User: The target is a LytR/AlgR family response regulator transcription factor from Runella.

Target sequence: MKVLPPPAWPLRADPSVPIHKIVYFEGASNYTILRFADGTKTVCSKTLKRFEECLPAEEFVRINKTYLIRRDYIQTHLSKSEILLQNGLRLKVARRRKV

Starting nanobody, numbered sequentially: QVQLVESGGGLVQAGGSLRLSCVVSGSTLDNYLLGWYRQAPGKQRELVAAITSEGTPSYVDSVKGRFTISKDNAKKTVYLQMNSLKPEDTADYFCNLKNVGKLNSQVWGQGTQVTVSS

Backbone model:
Amino acid sequence: MKVLPPPAWPLRADPSVPIHKIVYFEGASNYTILRFADGTKTVCSKTLKRFEECLPAEEFVRINKTYLIRRDYIQTHLSKSEILLQNGLRLKVARRRKV
Amino acid sequence: QVQLVESGGGLVQAGGSLRLSCVVSGSTLDNYLLGWYRQAPGKQRELVAAITSEGTPSYVDSVKGRFTISKDNAKKTVYLQMNSLKPEDTADYFCNLKNVGKLNSQVWGQGTQVTVSS
Repeated sequence: MKVLPPPAWPLRADPSVPIHKIVYFEGASNYTILRFADGTKTVCSKTLKRFEECLPAEEFVRINKTYLIRRDYIQTHLSKSEILLQNGLRLKVARRRKV
Repeated sequence: QVQLVESGGGLVQAGGSLRLSCVVSGSTLDNYLLGWYRQAPGKQRELVAAITSEGTPSYVDSVKGRFTISKDNAKKTVYLQMNSLKPEDTADYFCNLKNVGKLNSQVWGQGTQVTVSS
């Protein structure tokens, strides 16, 4: 099976965005908030779906309509429907999502 | 260098209570996710409770309503009040500080044993 190229990164040729430091994405209507490990953030005018499409599923997981999370940033599952992030944020996992 | 020392473990009958303490030296409690984990023989270490630097607690389902995590910033101490103890709660209990601003940056204590007899 041939390896397909990944989809184009939505922030095209913006070297100031350290993709490897993004810990999660938060969708907000027509834009997405990118959250970094150091607590800083950047706002992008692309939808959360655009980021989900171009990121590896083995590294990032969509847990509901609002959040796309780096898998290594998940601290634990508090229950079948709730996760705890490494910063203490509790997020609901939508019934149709596999985390 | 940050160090954690747990205390308060011991032998208790089912239905009893214990209060664990974790004293932190070398840092304040700010900017950490503070946690209690446990490890029973032959099992993986698991989180039981966490508290943010702002004081928001989180619990796994198996301890919710029985355990209470708290902290005292001035004493640099994290607590776990364990009520209605069950034999299934028997484990080594470990304190953990996870730096919120640094991915995968955490410090562990040496643990304190809790044994719940039936």

Reply: All structures and binding effects here are computed predictions, not experimental findings.

User: In the first trial, after Tyr59Phe and Val100Ser, does the binder hold the target more or less avidly?

Reply: Less avidly, the predictions suggest. In the binder's CDR2, Phe59 grazes target Leu78 as tyrosine does, and in CDR3, Ser100 still rests against target Asn87. These contacts don't explain the loss, so the starting design remains the baseline.

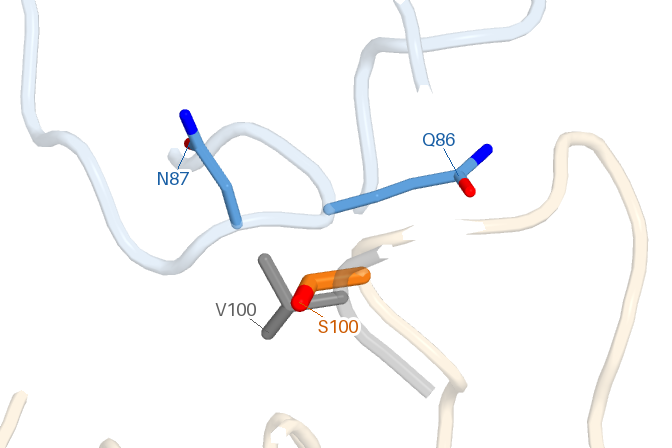
Val100Ser near target Gln86 and Asn87, with the old side chain gray, the new one orange and target residues blue. Each close-up shows one of several predicted models, with close polar atoms joined by dashes; only those that persist from model to model count as bonds in the text.

User: Do Ser58Trp and Lys98Tyr leave binding intact?

Reply: No, predicted binding is severely impaired, and no reliable complex emerges. In the baseline, Ser58 of CDR2 nestles against the target's Leu78, Leu84 and Arg90 and hydrogen-bonds to that arginine, while Lys98 of CDR3 lies against target Gln86. Either aromatic ring may be too bulky for its site.

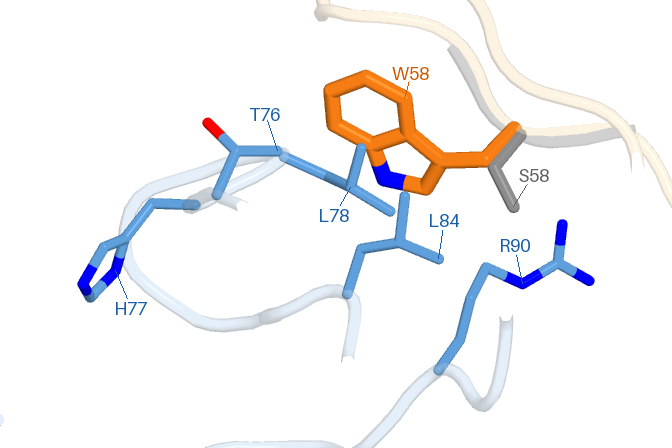
Ser58Trp, overlaid on the baseline pose, near target Leu78, Leu84 and Arg90.

User: Is the variant with Leu34Pro, Thr52Asn, Lys98Arg and Gly101Tyr an improvement on the baseline?

Reply: No, it is a predicted step backward. Arg98 reaches target Gln75 as well as Gln86, Tyr101 in CDR3 meets target Asp38, and Asn52 in CDR2 keeps threonine's contact with target Gly88. However, the binder's Leu33 slips from target Gln86 and Gly88 to Asn87, and its Ser58 loses target Leu84. Position 34 in CDR1 has no steady contact either way, but proline could distort the backbone beside Leu33.

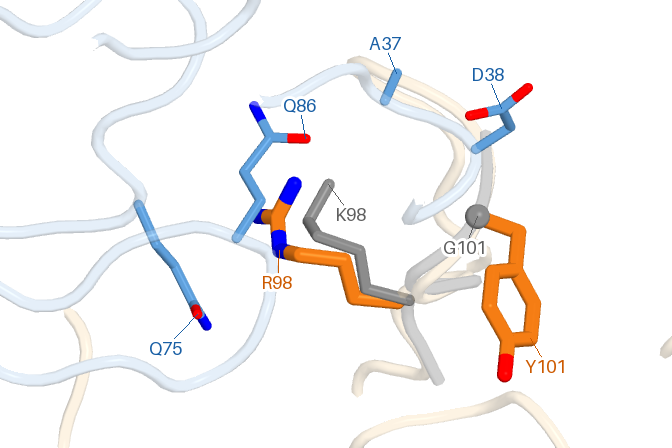
Lys98Arg and Gly101Tyr with target Ala37, Asp38, Gln75 and Gln86.

User: Do Thr52Asn, Gly55Asp, Lys98Arg and Gly101Arg weaken the interaction?

Reply: No, the modelled interaction is essentially unaffected. Arg98 hydrogen-bonds to the target's Gln75 and Gln86, but the binder's Ser58 loses its bond to target Arg90, and Asn52 loosens from target Gly88. Gains and losses may cancel. Position 55 in CDR2 still has no steady partner, and Arg101 only brushes the target loop around Asp38. The baseline stays.

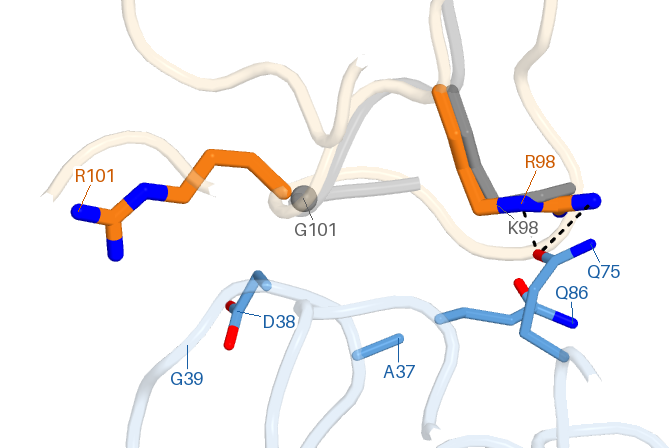
Lys98Arg and Gly101Arg with target Asp38, Gly39, Gln75 and Gln86.

User: After Ser58Asp, Tyr59Ala, Gly101Lys and Leu103Trp, is binding more or less avid?

Reply: Far less avid, by prediction, with no dependable placement of the binder. Asp58 would bring a charge beside the target's Leu78 and Leu84, Ala59 removes a ring, and Trp103 enlarges the CDR3 residue resting on target Tyr73. Lys101 adds a long chain near target Asp38. No single mutation can be blamed.

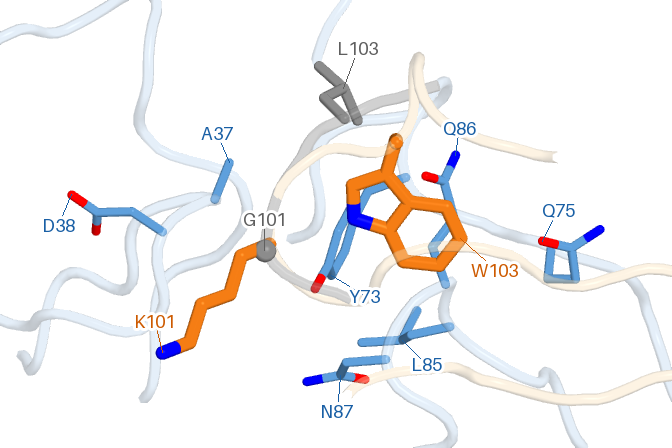
Leu103Trp and Gly101Lys, overlaid on the baseline pose, near target Asp38, Tyr73 and Gln86.

User: Does binding survive Thr52Asn and Lys98Thr?

Reply: Yes, it is predicted to be essentially untouched. Thr98 keeps contact with target Gln86 and hydrogen-bonds to target Gln75, so a short polar residue can serve here, while Asn52 drifts off target Gly88. The binder's Leu33 and Leu103 pick up target Gln75 and Arg70, respectively, but its Ser58 packs less against target Arg90 and its Asp61 loses a backbone bond to target Leu78. With no net gain, neither mutation is kept.

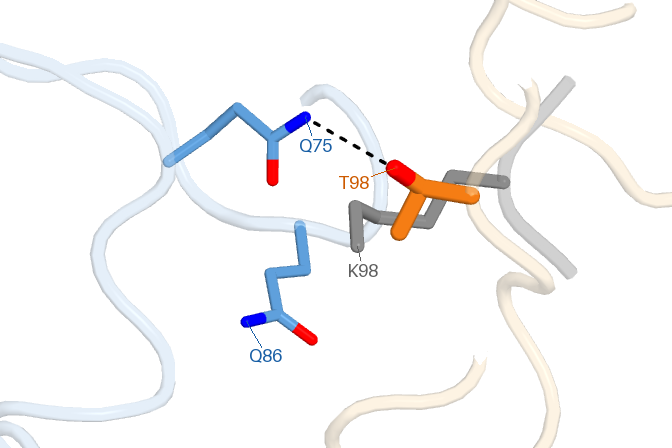
Lys98Thr beside target Gln75 and Gln86.

User: Do Pro57Gln, Val100Leu, Leu103Val and Asn104Arg improve on the baseline?

Reply: No, they are a large predicted step backward. Gln57 in CDR2 preserves the backbone bond to target Arg90, and Leu100 and Val103 still meet target Asn87 and Tyr73, respectively. The clearest change is at CDR3 position 104, where asparagine hydrogen-bonds to target Gln86 through both side chain and backbone, whereas arginine merely skims target Asp72 and Gln86. Losing those bonds plausibly contributes.

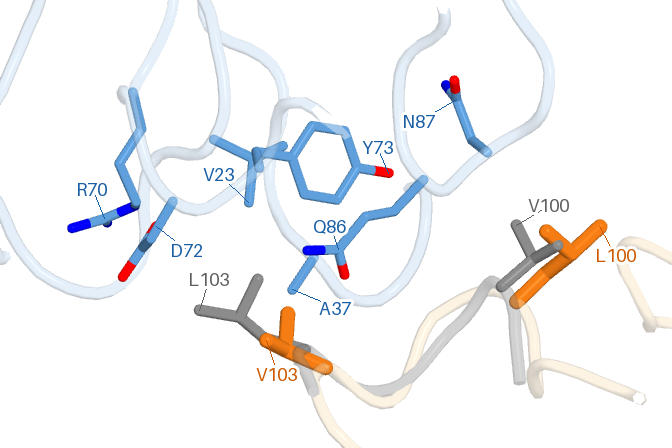
Leu103Val and Val100Leu with target Arg70, Tyr73, Gln86 and Asn87.

User: Do Thr52His, Tyr59Lys, Val100Phe and Gly101Leu weaken the interaction?

Reply: Yes, greatly, according to the predictions, which yield no trustworthy arrangement. Binder positions 52, 100 and 101 all grow, next to target Gly88, Asn87 and Asp38, respectively, and Lys59 puts a charge near target Leu78. Crowding is possible, but there are no new contacts to check it against.

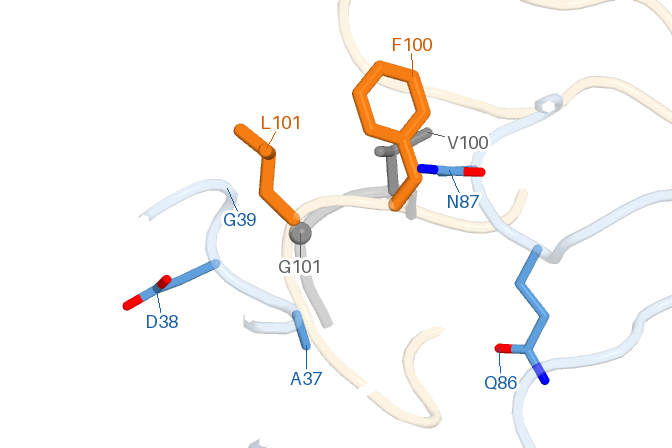
Val100Phe and Gly101Leu with target Ala37, Asp38, Gln86 and Asn87.

User: After Leu33His, Ala50Phe, Gly101Lys and Leu103Phe, does the binder bind more or less avidly?

Reply: More avidly, the predictions indicate, and this becomes the baseline. In CDR2, Ala50 hardly reaches target Leu84, whereas Phe50 covers the target's Gln75, Leu84 and Gly88. Glycine has no side chain, so it plausibly leaves room for a ring. Phe103 extends leucine's contact with target Tyr73 to Val23, Arg70, Asp72 and Gln86. Lys101 settles against the oppositely charged target Asp38.

In CDR1, His33 meets target Asn87 instead of Gln86 and Gly88, and the binder's Thr52 and Val100 loosen their contacts. The broader packing probably outweighs these losses, though the four mutations share the credit.

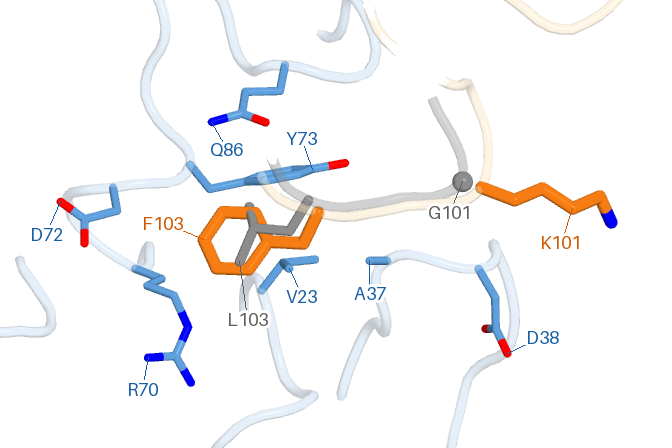
Leu103Phe and Gly101Lys with target Val23, Asp38, Arg70, Asp72 and Tyr73.

User: Do Phe50Asn, Tyr59Phe, Val100Leu and Phe103Ile leave binding intact?

Reply: No, they badly impair predicted binding, and the binder finds no convincing position. Both newly added rings go, one from the target's Leu84 patch and one from its Tyr73 patch, and small polar Asn50 seems a poor cover for a leucine. Positions 59 and 100 only graze the target in the baseline, but may contribute too.

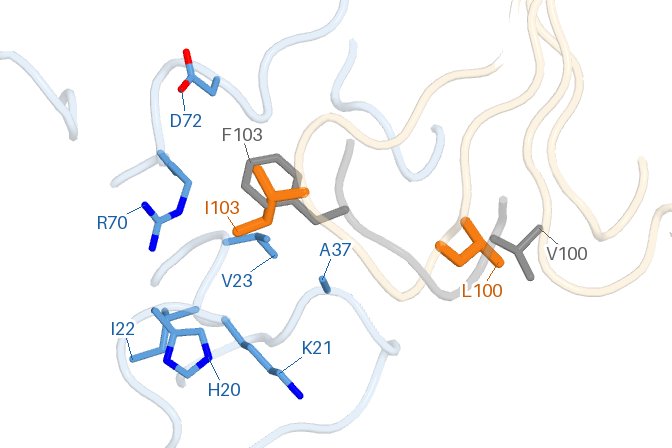
Phe103Ile and Val100Leu with target Val23, Ala37, Arg70 and Asp72.

User: Is the variant with Thr52Lys, Pro57Asn, Phe103Tyr and Asn104Asp better than the baseline?

Reply: No, it is predicted to be far worse, with no well-defined complex. Asp104 would place a negative charge near target Asp72, and Tyr103 adds a hydroxyl to a closely surrounded ring. Lys52 and Asn57 replace residues lightly touching target Gly88 and Arg90, respectively. Repulsion or crowding could be responsible.

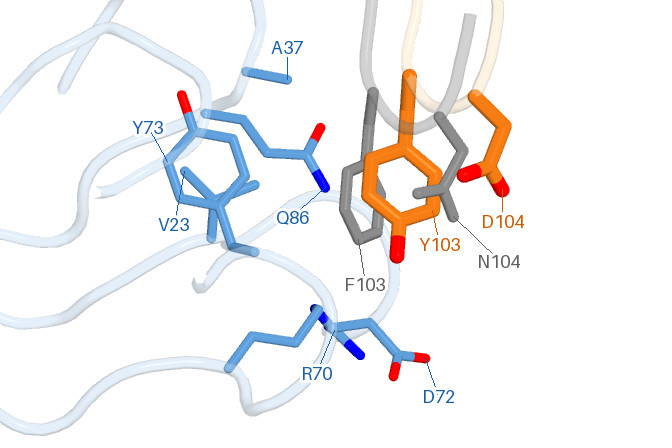
Phe103Tyr and Asn104Asp, overlaid on the baseline pose, near target Arg70, Asp72, Tyr73 and Gln86.

User: Do His33Leu, Lys98Arg, Asn99Asp and Lys101Arg weaken the interaction?

Reply: Yes, the computed interaction weakens sharply. Arg98 hydrogen-bonds to target Gln75 and Gln86, and Arg101 makes a backbone bond with target Asp38, but the whole binder shifts. Leu33 sits on target Gly88 rather than Asn87, while Phe50 leaves target Gly88 and Gln75 for Arg90, and Ser58 loses target Leu78. Leu33 may compete with Phe50 for space, although Asp99, which has no steady target contact, could also disturb CDR3. Extra hydrogen bonds do not rescue this variant.

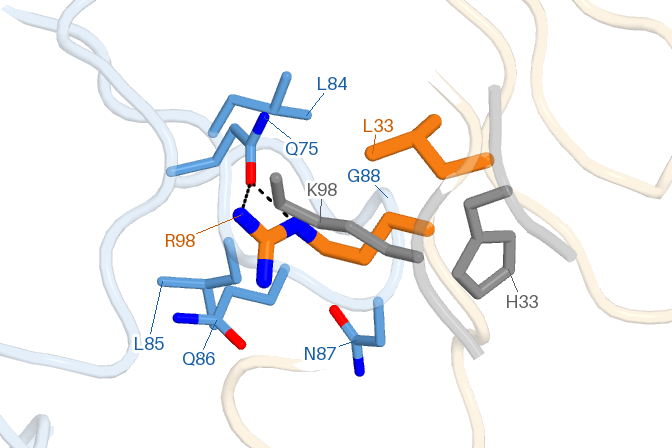
Lys98Arg and His33Leu with target Gln75, Gln86, Asn87 and Gly88.

User: After Lys98Arg and Phe103Met, is binding more or less avid?

Reply: More avid, in the predictions, so both mutations join the baseline. Lys98 only packs against target Gln75 and Gln86, while arginine's branched tip hydrogen-bonds to both. Met103 covers less than phenylalanine but retains target Arg70 and Tyr73. The binder's Asn104 regains its backbone bond to target Gln86, although Ser58 loosens from target Leu78.

Flexible methionine may let CDR3 settle around these polar bonds. Arg98 also appears in unchanged and poorer variants, so any benefit from it seems to depend on the surrounding residues.

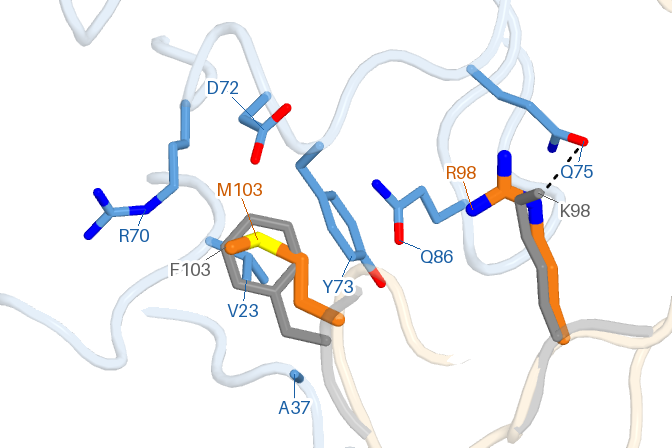
Phe103Met and Lys98Arg with target Arg70, Tyr73, Gln75 and Gln86.

User: Do Pro57Glu and Lys102Val preserve binding?

Reply: Yes, predicted binding is about the same. Glu57 hydrogen-bonds to target Arg90, which proline only grazes in this baseline, but does so through the backbone, with no salt bridge. Val102 in CDR3 keeps lysine's faint contact with target Ala37 and loses that with Gln86. The binder's Lys101 gains a backbone bond to target Asp38. These sites seem tolerant, and the baseline stands.

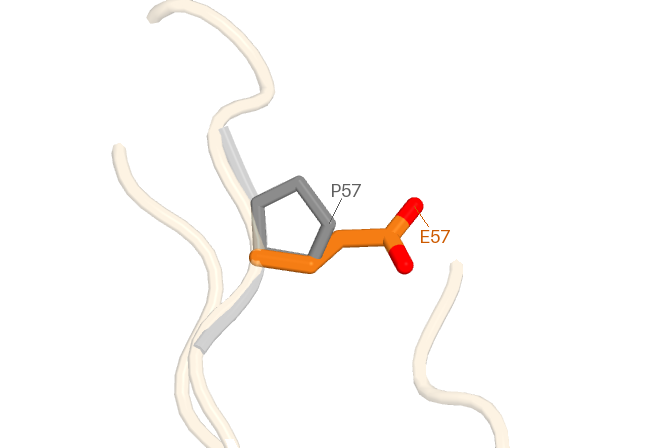
Pro57Glu, with no target residue close enough to be drawn.

User: Do Tyr59Trp and Arg98Val improve on the baseline?

Reply: No, they are a major predicted setback. Valine is short and its side chain cannot hydrogen-bond, so it gives up arginine's bonds and packing with target Gln75 and Gln86. Trp59 touches target Leu78 as lightly as tyrosine does. The loss at 98 is the visible explanation, but every variant that changes Tyr59 also fares worse.

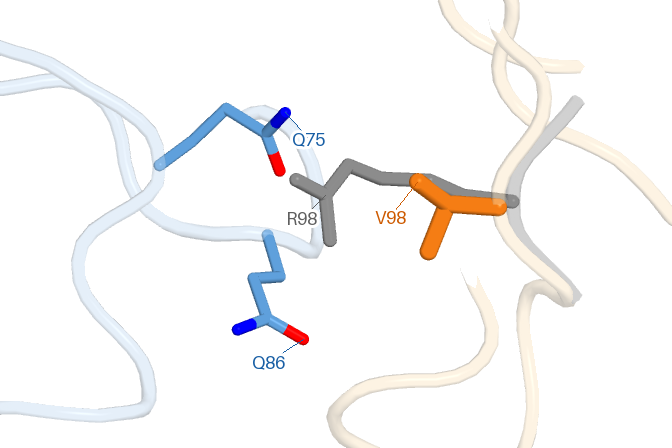
Arg98Val beside target Gln75 and Gln86.

User: Do Phe50Met, Ser58His, Arg98Tyr and Val100Ile weaken the interaction?

Reply: Yes, the predicted interaction is much weaker, and no credible binding position remains. Met50 gives up the ring over target Leu84 and Gly88, and Tyr98 removes the arginine linking target Gln75 and Gln86. His58 adds bulk near target Leu78 and Arg90, while Ile100 slightly enlarges a peripheral residue. Their separate effects are unresolved.

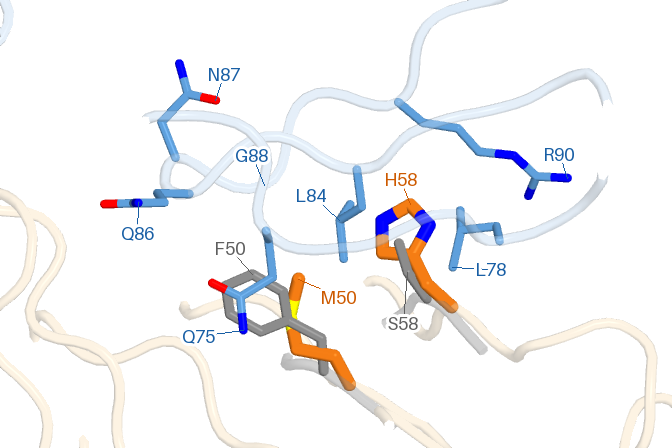
Phe50Met and Ser58His with target Gln75, Leu78, Leu84, Gly88 and Arg90.

User: Which design is best overall, and what does this target want from a binder?

Reply: The best carries Leu33His, Ala50Phe, Lys98Arg, Gly101Lys and Leu103Met. It is predicted to bind far better than the starting design, with a confidently modelled interface.

Final sequence: QVQLVESGGGLVQAGGSLRLSCVVSGSTLDNYHLGWYRQAPGKQRELVAFITSEGTPSYVDSVKGRFTISKDNAKKTVYLQMNSLKPEDTADYFCNLRNVKKMNSQVWGQGTQVTVSS

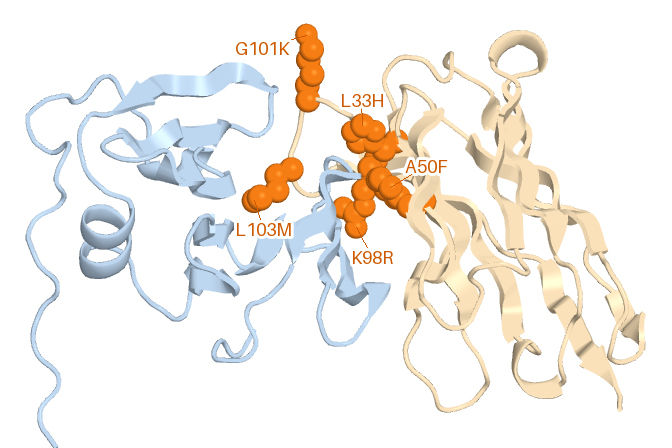
The final complex, with the target pale blue, the binder pale orange and side chains that differ from the start as orange spheres.

The predictions favor hydrogen-bonding side chains around the target's Gln75 and Gln86: binder Arg98 bridges both, and Asn104 bonds to target Gln86 and Asp72. They also favor an aromatic Phe50 over target Leu84 and Gly88, His33 beside target Asn87, a positive Lys101 at target Asp38, and a hydrophobic residue at 103 against target Arg70 and Tyr73, with methionine in the best combination. The unchanged framework supplies the rest: Tyr37 bonds to target Gln75, Leu47 rests on target Thr76, and Val60 and the Asp61 backbone hold target Leu78.

The predictions disfavor variants with larger residues at binder position 58, valine or tyrosine at 98, a charge at 104, or replacements for Phe50, Tyr59 or Val100. Because mutations always come in groups, these preferences apply to combinations more firmly than to any single residue.